The target is an anti-sigma factor antagonist from Streptosporangiaceae.

Target sequence: MRVIHRGHCSVLEVGGHLDFITAPTLTDHIDTLWEPSAGPRLVLELSQLTFYDSTALGVLAHTLQRVQATPTSRLLLAGVPDGLRHLLERTGLLAHFGLRDSTEQAVADLLSA

Starting minibinder sequence: MEEEFEFFLEERGKRISPEILKAFKKLLKALQNGEDILAEAKKYPQEDVYYALNFALMVFLSQ

The two are predicted to dock like this:
């Protein structure tokens, strides 16, 4: 997992597995992004994920709830794999997320707000 | 199902309680009924939701 700062946006690249073993590492990286007065403008780049399960869905939902609790924070998902998009659809979570095809599109949208 | 949820929680260092069990049951029902699960999740402590929703998603997707 890598954090890349693009102006006032943070891009968190998540590759390989997102499951019970790796979820704490993702949560720890996300936790570092909260400022005292404002939440993050966050892009989760997911195109390099090769495995995801119910834990991955739970982490995404949890992150969204944290973002929604902080008025100035934003969350966009970039490069969501087709399989993960399908799971988000089946569980009714997809409609809650802002999705972009690429990190560049997501960052551009967050920086223009 | 309660017994399986208890093992799930124990693996994660968490003890089952009536409150987290209620959260799990309500979230699973919302999933099954196609209801807004994030709206339901707001009714419970976020720590409980983290575990309860994860297990509810696991059960729902296994069907």
């Amino acid at each position: 997992m890598r954090v890349i700062h693009r102006g006032h946006c943070s891009v968190l690249e998540v590759g390989g597995h997102l499951d019970f073993i790796t979820a704490p590492t993702l949560t720890d990286h996300i936790d570092t992004l909260w400022e005292p007065s404002a939440g993050p403008r966050l892009v989760l780049e997911l195109s390099q994920l090769t495995f995801y399960d119910s834990t991955a869905l739970g982490v995404l939902a949890h992150t969204l709830q944290r973002v929604q609790a902080t008025p100035t924070s934003r969350l966009l998902l970039a490069g969501v794999p087709d399989g993960l998009r399908h799971l988000l659809e089946r569980t009714g979570l997809l409609a809650h997320f802002g999705l972009r095809d690429s990190t560049e599109q997501a960052v551009a949208d967050l920086l223009s707000a | 199902m309660e017994e399986e949820f208890e093992f799930f929680l124990e693996e994660r260092g968490k003890r089952i309680s009536p409150e987290i069990l209620k959260a799990f049951k309500k979230l699973l029902k919302a999933l099954q009924n196609g209801e807004d699960i994030l709206a339901e999740a707001k009714k419970y402590p976020q720590e409980d939701v983290y575990y309860a929703l994860n297990f509810a998603l696991m059960v729902f997707l296994s069907q």

Every structure and every change in binding described here comes from prediction, not from measurement.

Does V49G+Y50T push the predicted affinity of the starting binder up or down?

Result: Neither direction, it seems, so the starting design remains the reference, the best design so far, on which each new one is built. In binder helix 4, G49 gives up a marginal contact with target Q65. T50 lies against target H62 as the tyrosine did and adds a hydrogen bond to it, while binder N54 loses hydrogen bonds to target S54 and T55. The gains and losses may cancel.

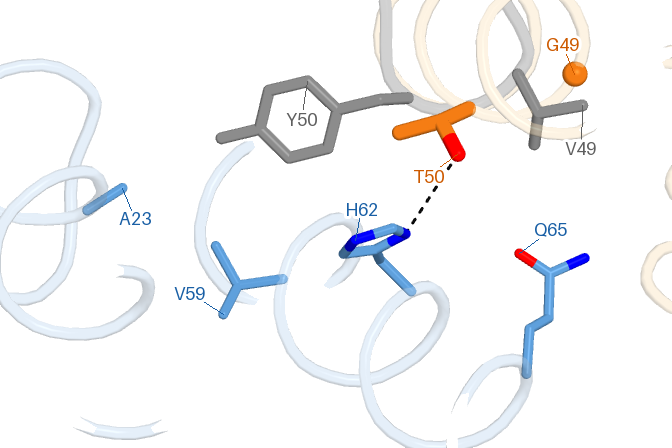
V49G+Y50T beside target A23, V59, H62 and Q65, with old side chains in gray, new ones in orange and target residues in blue. Here and below, any dashes link polar atoms that lie close in one sampled model; the discussion ignores those that don't recur across predictions.

If L38F+N54T is made, does predicted binding suffer?

Result: No, it improves, and this design becomes the reference. In binder helix 3, F38 keeps the leucine's contacts with target L64, L93 and H96 and also reaches A61, suggesting that the ring fills this largely nonpolar patch better. T54 still rests on target T55 but lacks the asparagine's hydrogen bonds. Neither substitution is tested alone, so the credit cannot be assigned.

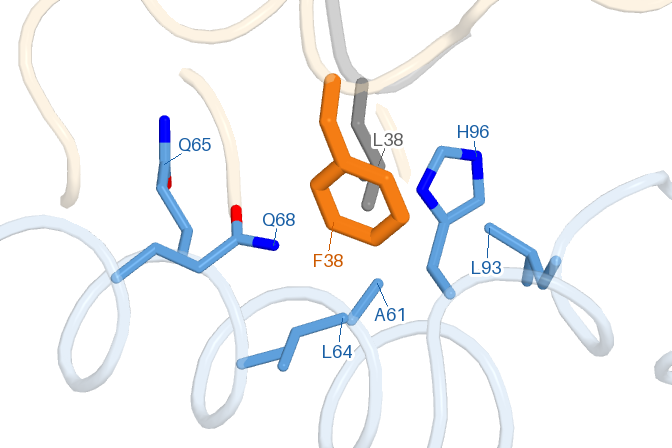
L38F among target A61, L64, Q65, Q68, L93 and H96.

Should you expect I37V+M58E to leave binding intact, or change it?

Result: Change it, for the better in the prediction, and both substitutions carry forward. The smaller V37 draws back from target L93, and E58 only grazes target S54, as the methionine did. These contacts do not explain the gain.

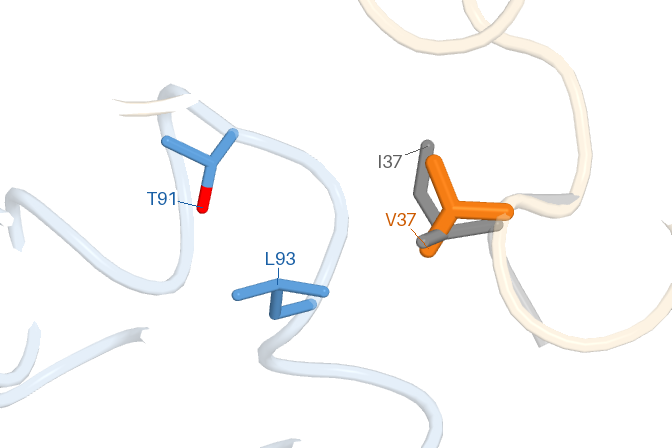
I37V near target T91 and L93.

Which way does R12E+Y50Q move the computed affinity?

Result: Down, by a lot. Binder Y50 now spans target G58, V59 and H62, whereas Q50 keeps only H62. Glycine leaves room on a helix surface for a flat ring, so losing that cover may matter, although threonine is tolerated here in the starting design. In binder helix 1, E12 still meets target F20, but its reversed charge could also contribute.

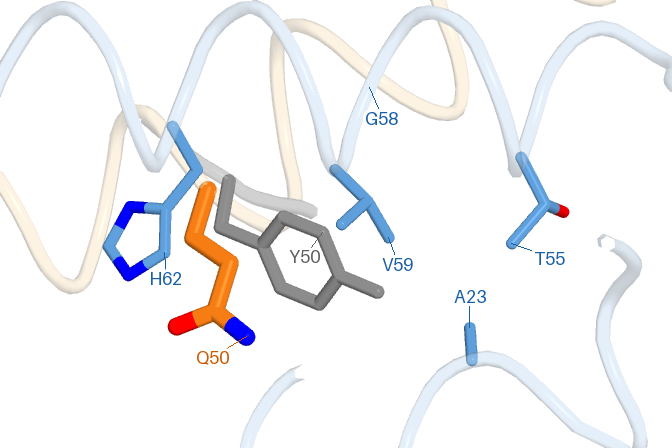
Y50Q with target A23, T55, G58, V59 and H62.

Would R15P+V49A harm binding in the model?

Result: No, it holds steady, and the reference stays. Binder loop position 15 has no lasting contact with the target as either arginine or proline. A49 loses most of the valine's contact with target Q65, a contact that therefore seems to count for little.

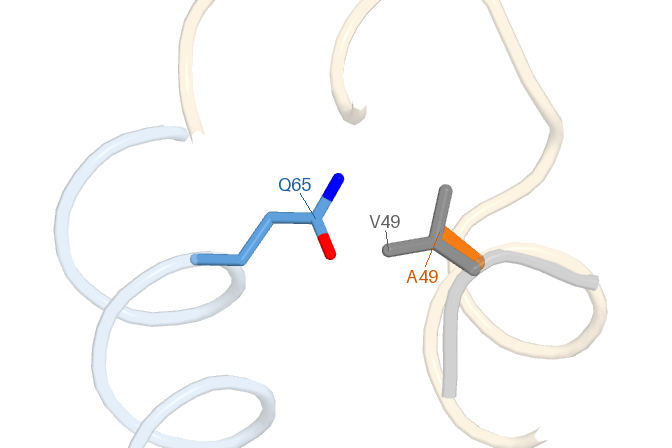
V49A next to target Q65.

Does D36L+Q46M preserve predicted binding, or alter it?

Result: It alters it, much for the worse. In a binder loop, L36 settles against target L93 and H96, where the aspartate only brushed H96. M46 lies on target H62 instead of Q65. Although several contacts appear elsewhere, trading two polar side chains for nonpolar ones does not pay here, and the contacts offer no clear reason.

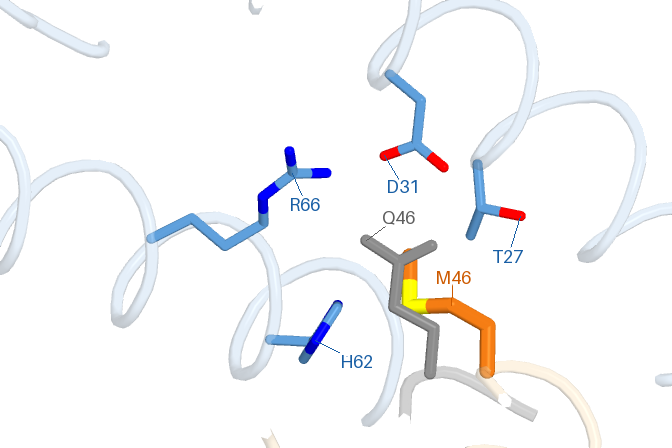
Q46M with target T27, D31, H62 and R66, the old binder overlaid on the new pose.

In your view, does F38L+Y50W+L57R+L61I raise or lower the expected affinity?

Result: It lowers it sharply, and the binder can no longer be placed reliably on the target. In the reference, all four positions make contacts, with binder L57 against target L57, T91 and L93. A charged arginine would plausibly suit that hydrophobic spot poorly, but the other three substitutions may share the blame.

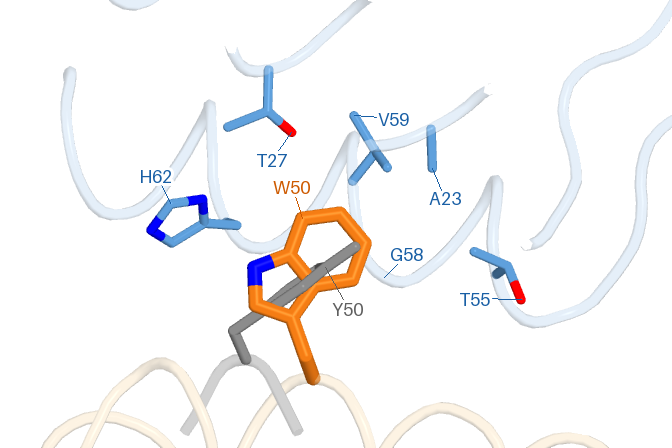
Y50W with target A23, T27, T55, G58, V59 and H62.

If the binder takes on E6K+K42L+Q46P+L57I, does modelled binding weaken?

Result: No, it strengthens, and all four join the reference. L42 meets target Q65, where the lysine had no stable partner. P46 keeps the contact with target Q65, adds R66 and makes a backbone hydrogen bond to H62. Binder I57 stays on target L57 and T91 and exchanges L93 for S54, while position 6 remains out of contact. Added packing around target Q65 may help, though no substitution is isolated.

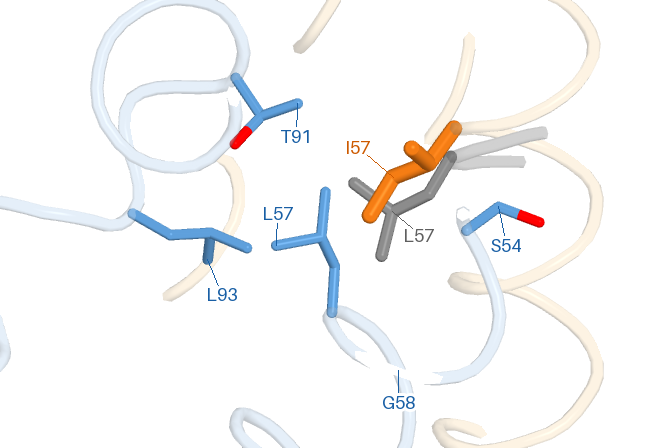
Binder L57I among target S54, L57, G58, T91 and L93.

Is D36L+P46T likely to leave binding as it is?

Result: No, predicted binding becomes far worse. Binder D36 hydrogen-bonds to target H96 in the reference, which a leucine side chain cannot do. T46 holds on to target Q65 but loses R66 and the backbone bond to H62. Both designs containing D36L fare badly, yet both also change position 46, so the cause stays open.

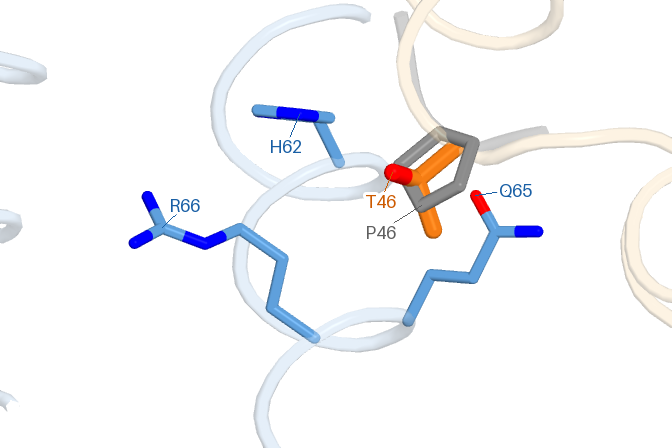
P46T beside target H62, Q65 and R66.

Does L42K+E47K send the predicted affinity up or down?

Result: Down. K42 trades the leucine's packing against target Q65 for a hydrogen bond to Q68, and K47 loses a faint contact with target H62. A lysine's hydrogen bond competes with water, so it may be a poor replacement for the packing.

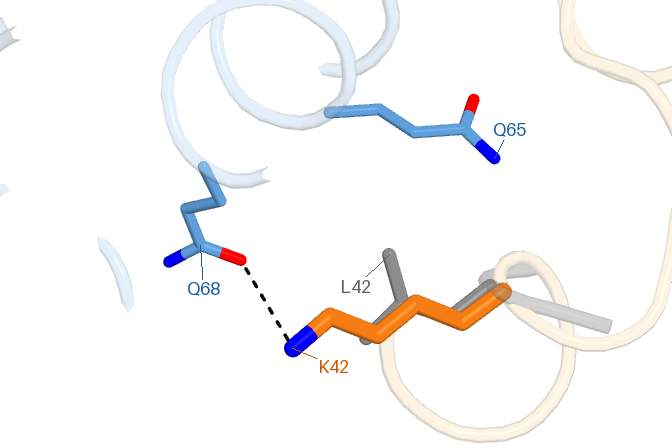
L42K with target Q65 and Q68.

Would computed binding suffer from V37A+E47H+Y50W+F60R?

Result: Yes, severely. A37 no longer reaches target L93, and H47 has no lasting contact. The bulkier W50 leaves target T55, G58 and V59 for A61 and Q65, keeping H62. R60 replaces a ring resting on target T91 with a positive charge near target R90. Lost packing and charge repulsion are both plausible causes.

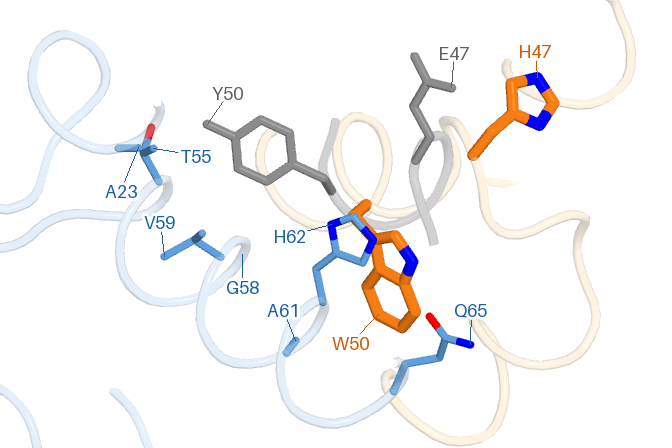
Y50W+E47H with target A23, T55, G58, V59, A61, H62 and Q65.

Should V37D+Y44S+T54S+E58T be expected to maintain binding, or change it?

Result: Change it, greatly for the worse, with no dependable bound arrangement predicted. In the reference, binder V37 touches target L93, binder Y44 makes a backbone hydrogen bond to target Q65, and binder T54 sits on target S54 and T55, while E58 hardly takes part. Putting a charged aspartate beside target L93 is one possible cause, but the new contacts are unknown.

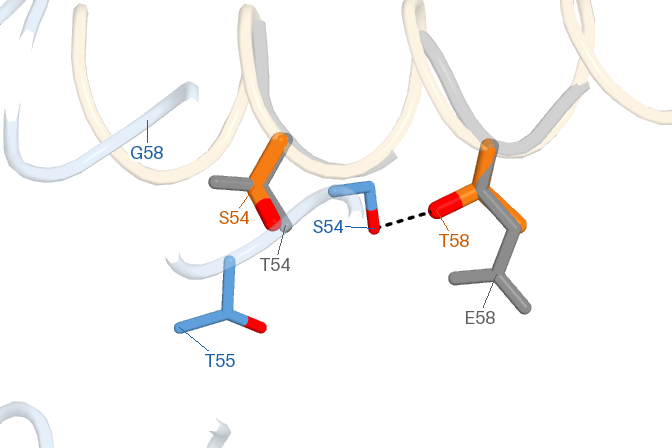
Binder T54S+E58T near target S54, T55 and G58.

Does modelled affinity rise or fall with K29R+V49A?

Result: Neither, apparently, and the reference is kept. Position 29 in binder helix 2 stays out of contact, and A49 skims target Q65 as the valine now does. The backbone hydrogen bonds of binder Y44 and P46 disappear without evident cost, which suggests that neither is essential.

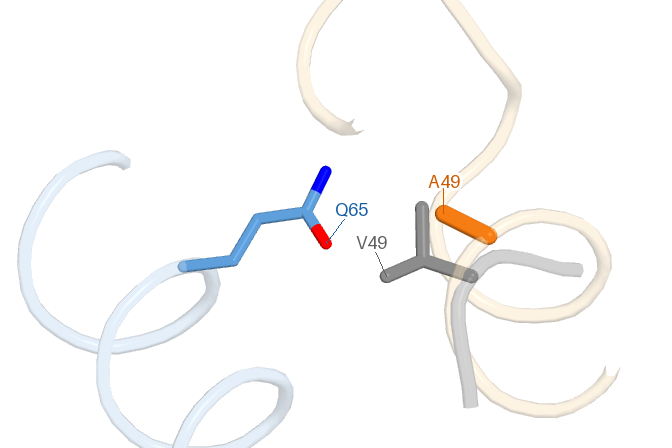
V49A beside target Q65.

If L42K+T54E is introduced, is binding predicted to suffer?

Result: Yes, it is. K42 loses the contact with target Q65 and finds no steady alternative. E54 hydrogen-bonds to target T55, but gives up the threonine's packing and backbone bond with target S54. Either loss could account for the decline.

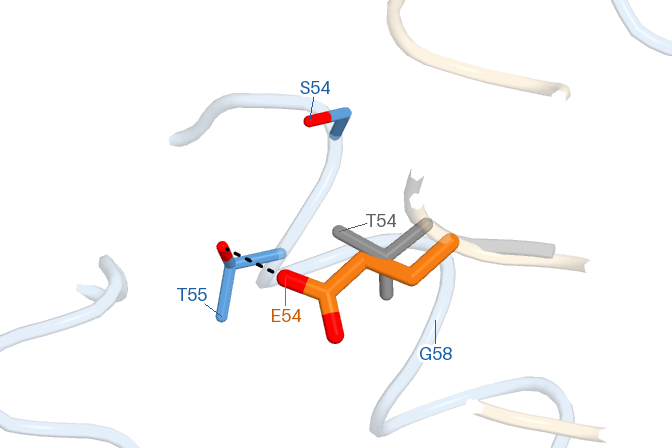
Binder T54E with target S54, T55 and G58.

Do you expect binding to come through F60A+L61G unchanged?

Result: It changes, and the prediction is far worse. Near the end of binder helix 4, F60 covers target T91 and L61 covers target L87, and neither small replacement keeps a contact. The lost hydrophobic packing is a likely cause, and glycine may also loosen the helix.

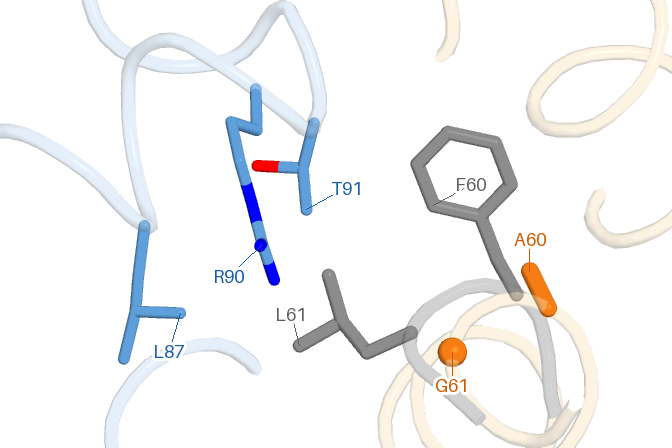
F60A+L61G facing target L87, R90 and T91.

Which direction does the computed affinity take with T54N+E58F?

Result: Down. N54 makes only glancing contacts, where the threonine fits against target S54 and T55 with a backbone hydrogen bond to S54. Despite its size, F58 engages target S54 no more than the glutamate does. A compact, branched side chain may suit binder position 54, though its effect is not isolated.

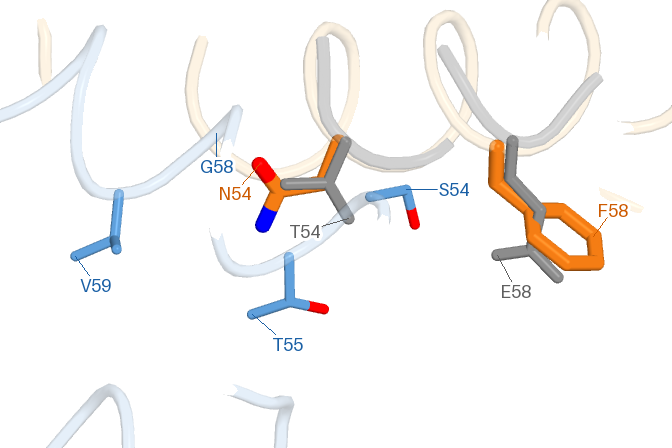
Binder T54N+E58F near target S54, T55, G58 and V59.

If R12Q+Y44L is made, does modelled binding suffer?

Result: Yes, it weakens. Q12 lies against target F20 as the arginine did, while L44 loses the backbone hydrogen bond to target Q65. Binder P46 and Y50 also shed contacts. The same bond disappears harmlessly with K29R+V49A, so its loss alone is an unlikely explanation, and the cause remains unclear.

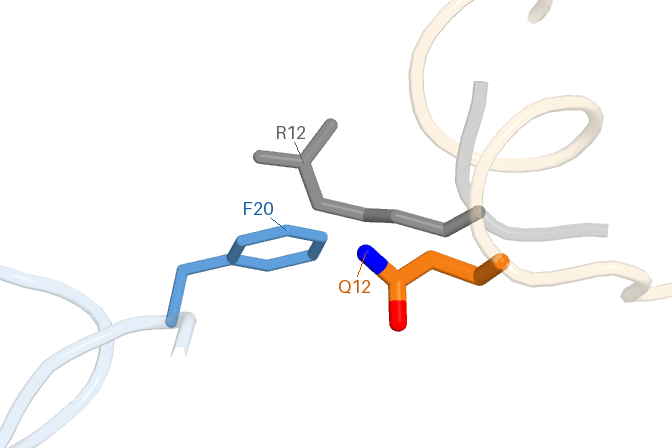
R12Q beside target F20.

Should you expect L42K+E58K to leave binding intact, or change it?

Result: Change it, for the worse in the prediction. K42 again swaps packing on target Q65 for a hydrogen bond to Q68, and K58 stays at the fringe of target S54. All three designs with L42K decline, each with a different partner substitution, which points to the leucine as useful without proving it.

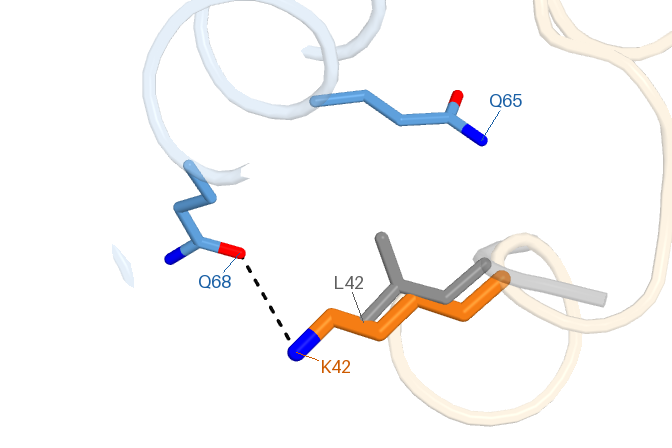
L42K with target Q65 and Q68.

The best design overall carries E6K+I37V+L38F+K42L+Q46P+N54T+L57I+M58E. It is predicted to bind far better than the starting design, and its interface is modelled with confidence.

Final sequence: MEEEFKFFLEERGKRISPEILKAFKKLLKALQNGEDVFAEALKYPPEDVYYALTFAIEVFLSQ

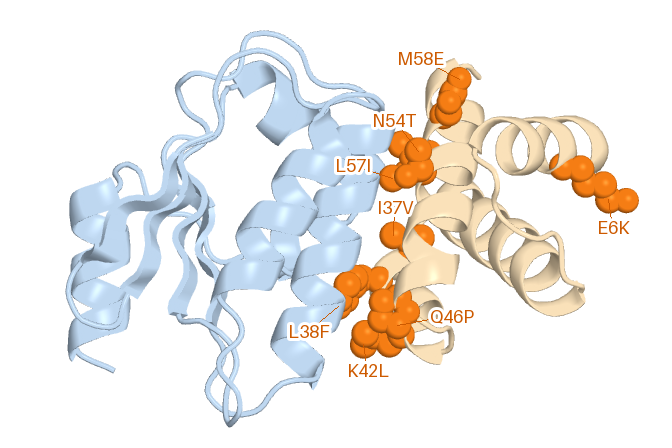
The whole final complex, with the target in pale blue, the binder in pale orange and the side chains that differ from the start as orange spheres.

Against this target, the predictions favor broad, mostly nonpolar packing from binder helices 3 and 4. In helix 3, that means a valine at 37 against target L93, an aromatic ring at 38 among target L64, L93 and H96, and a leucine at 42 on target Q65. In helix 4, it means a proline at 46 by target Q65 and R66, a tyrosine at 50 across target T55, G58, V59 and H62, and a compact threonine at 54 on target S54 and T55. Sizeable hydrophobic side chains at binder positions 57, 60 and 61 cover target L57, L87 and T91. The best design also keeps binder R12 on target F20, binder D36 hydrogen-bonded to target H96, and binder Y44 beside target Q65, whereas binder position 49 tolerates smaller residues.

The predictions disfavor a charge at binder positions 37, 42, 57 or 60, leucine at 36, glutamine or tryptophan at 50, and very small residues at 60 and 61. Because every design changes several residues together, each of these preferences is an inference from combinations.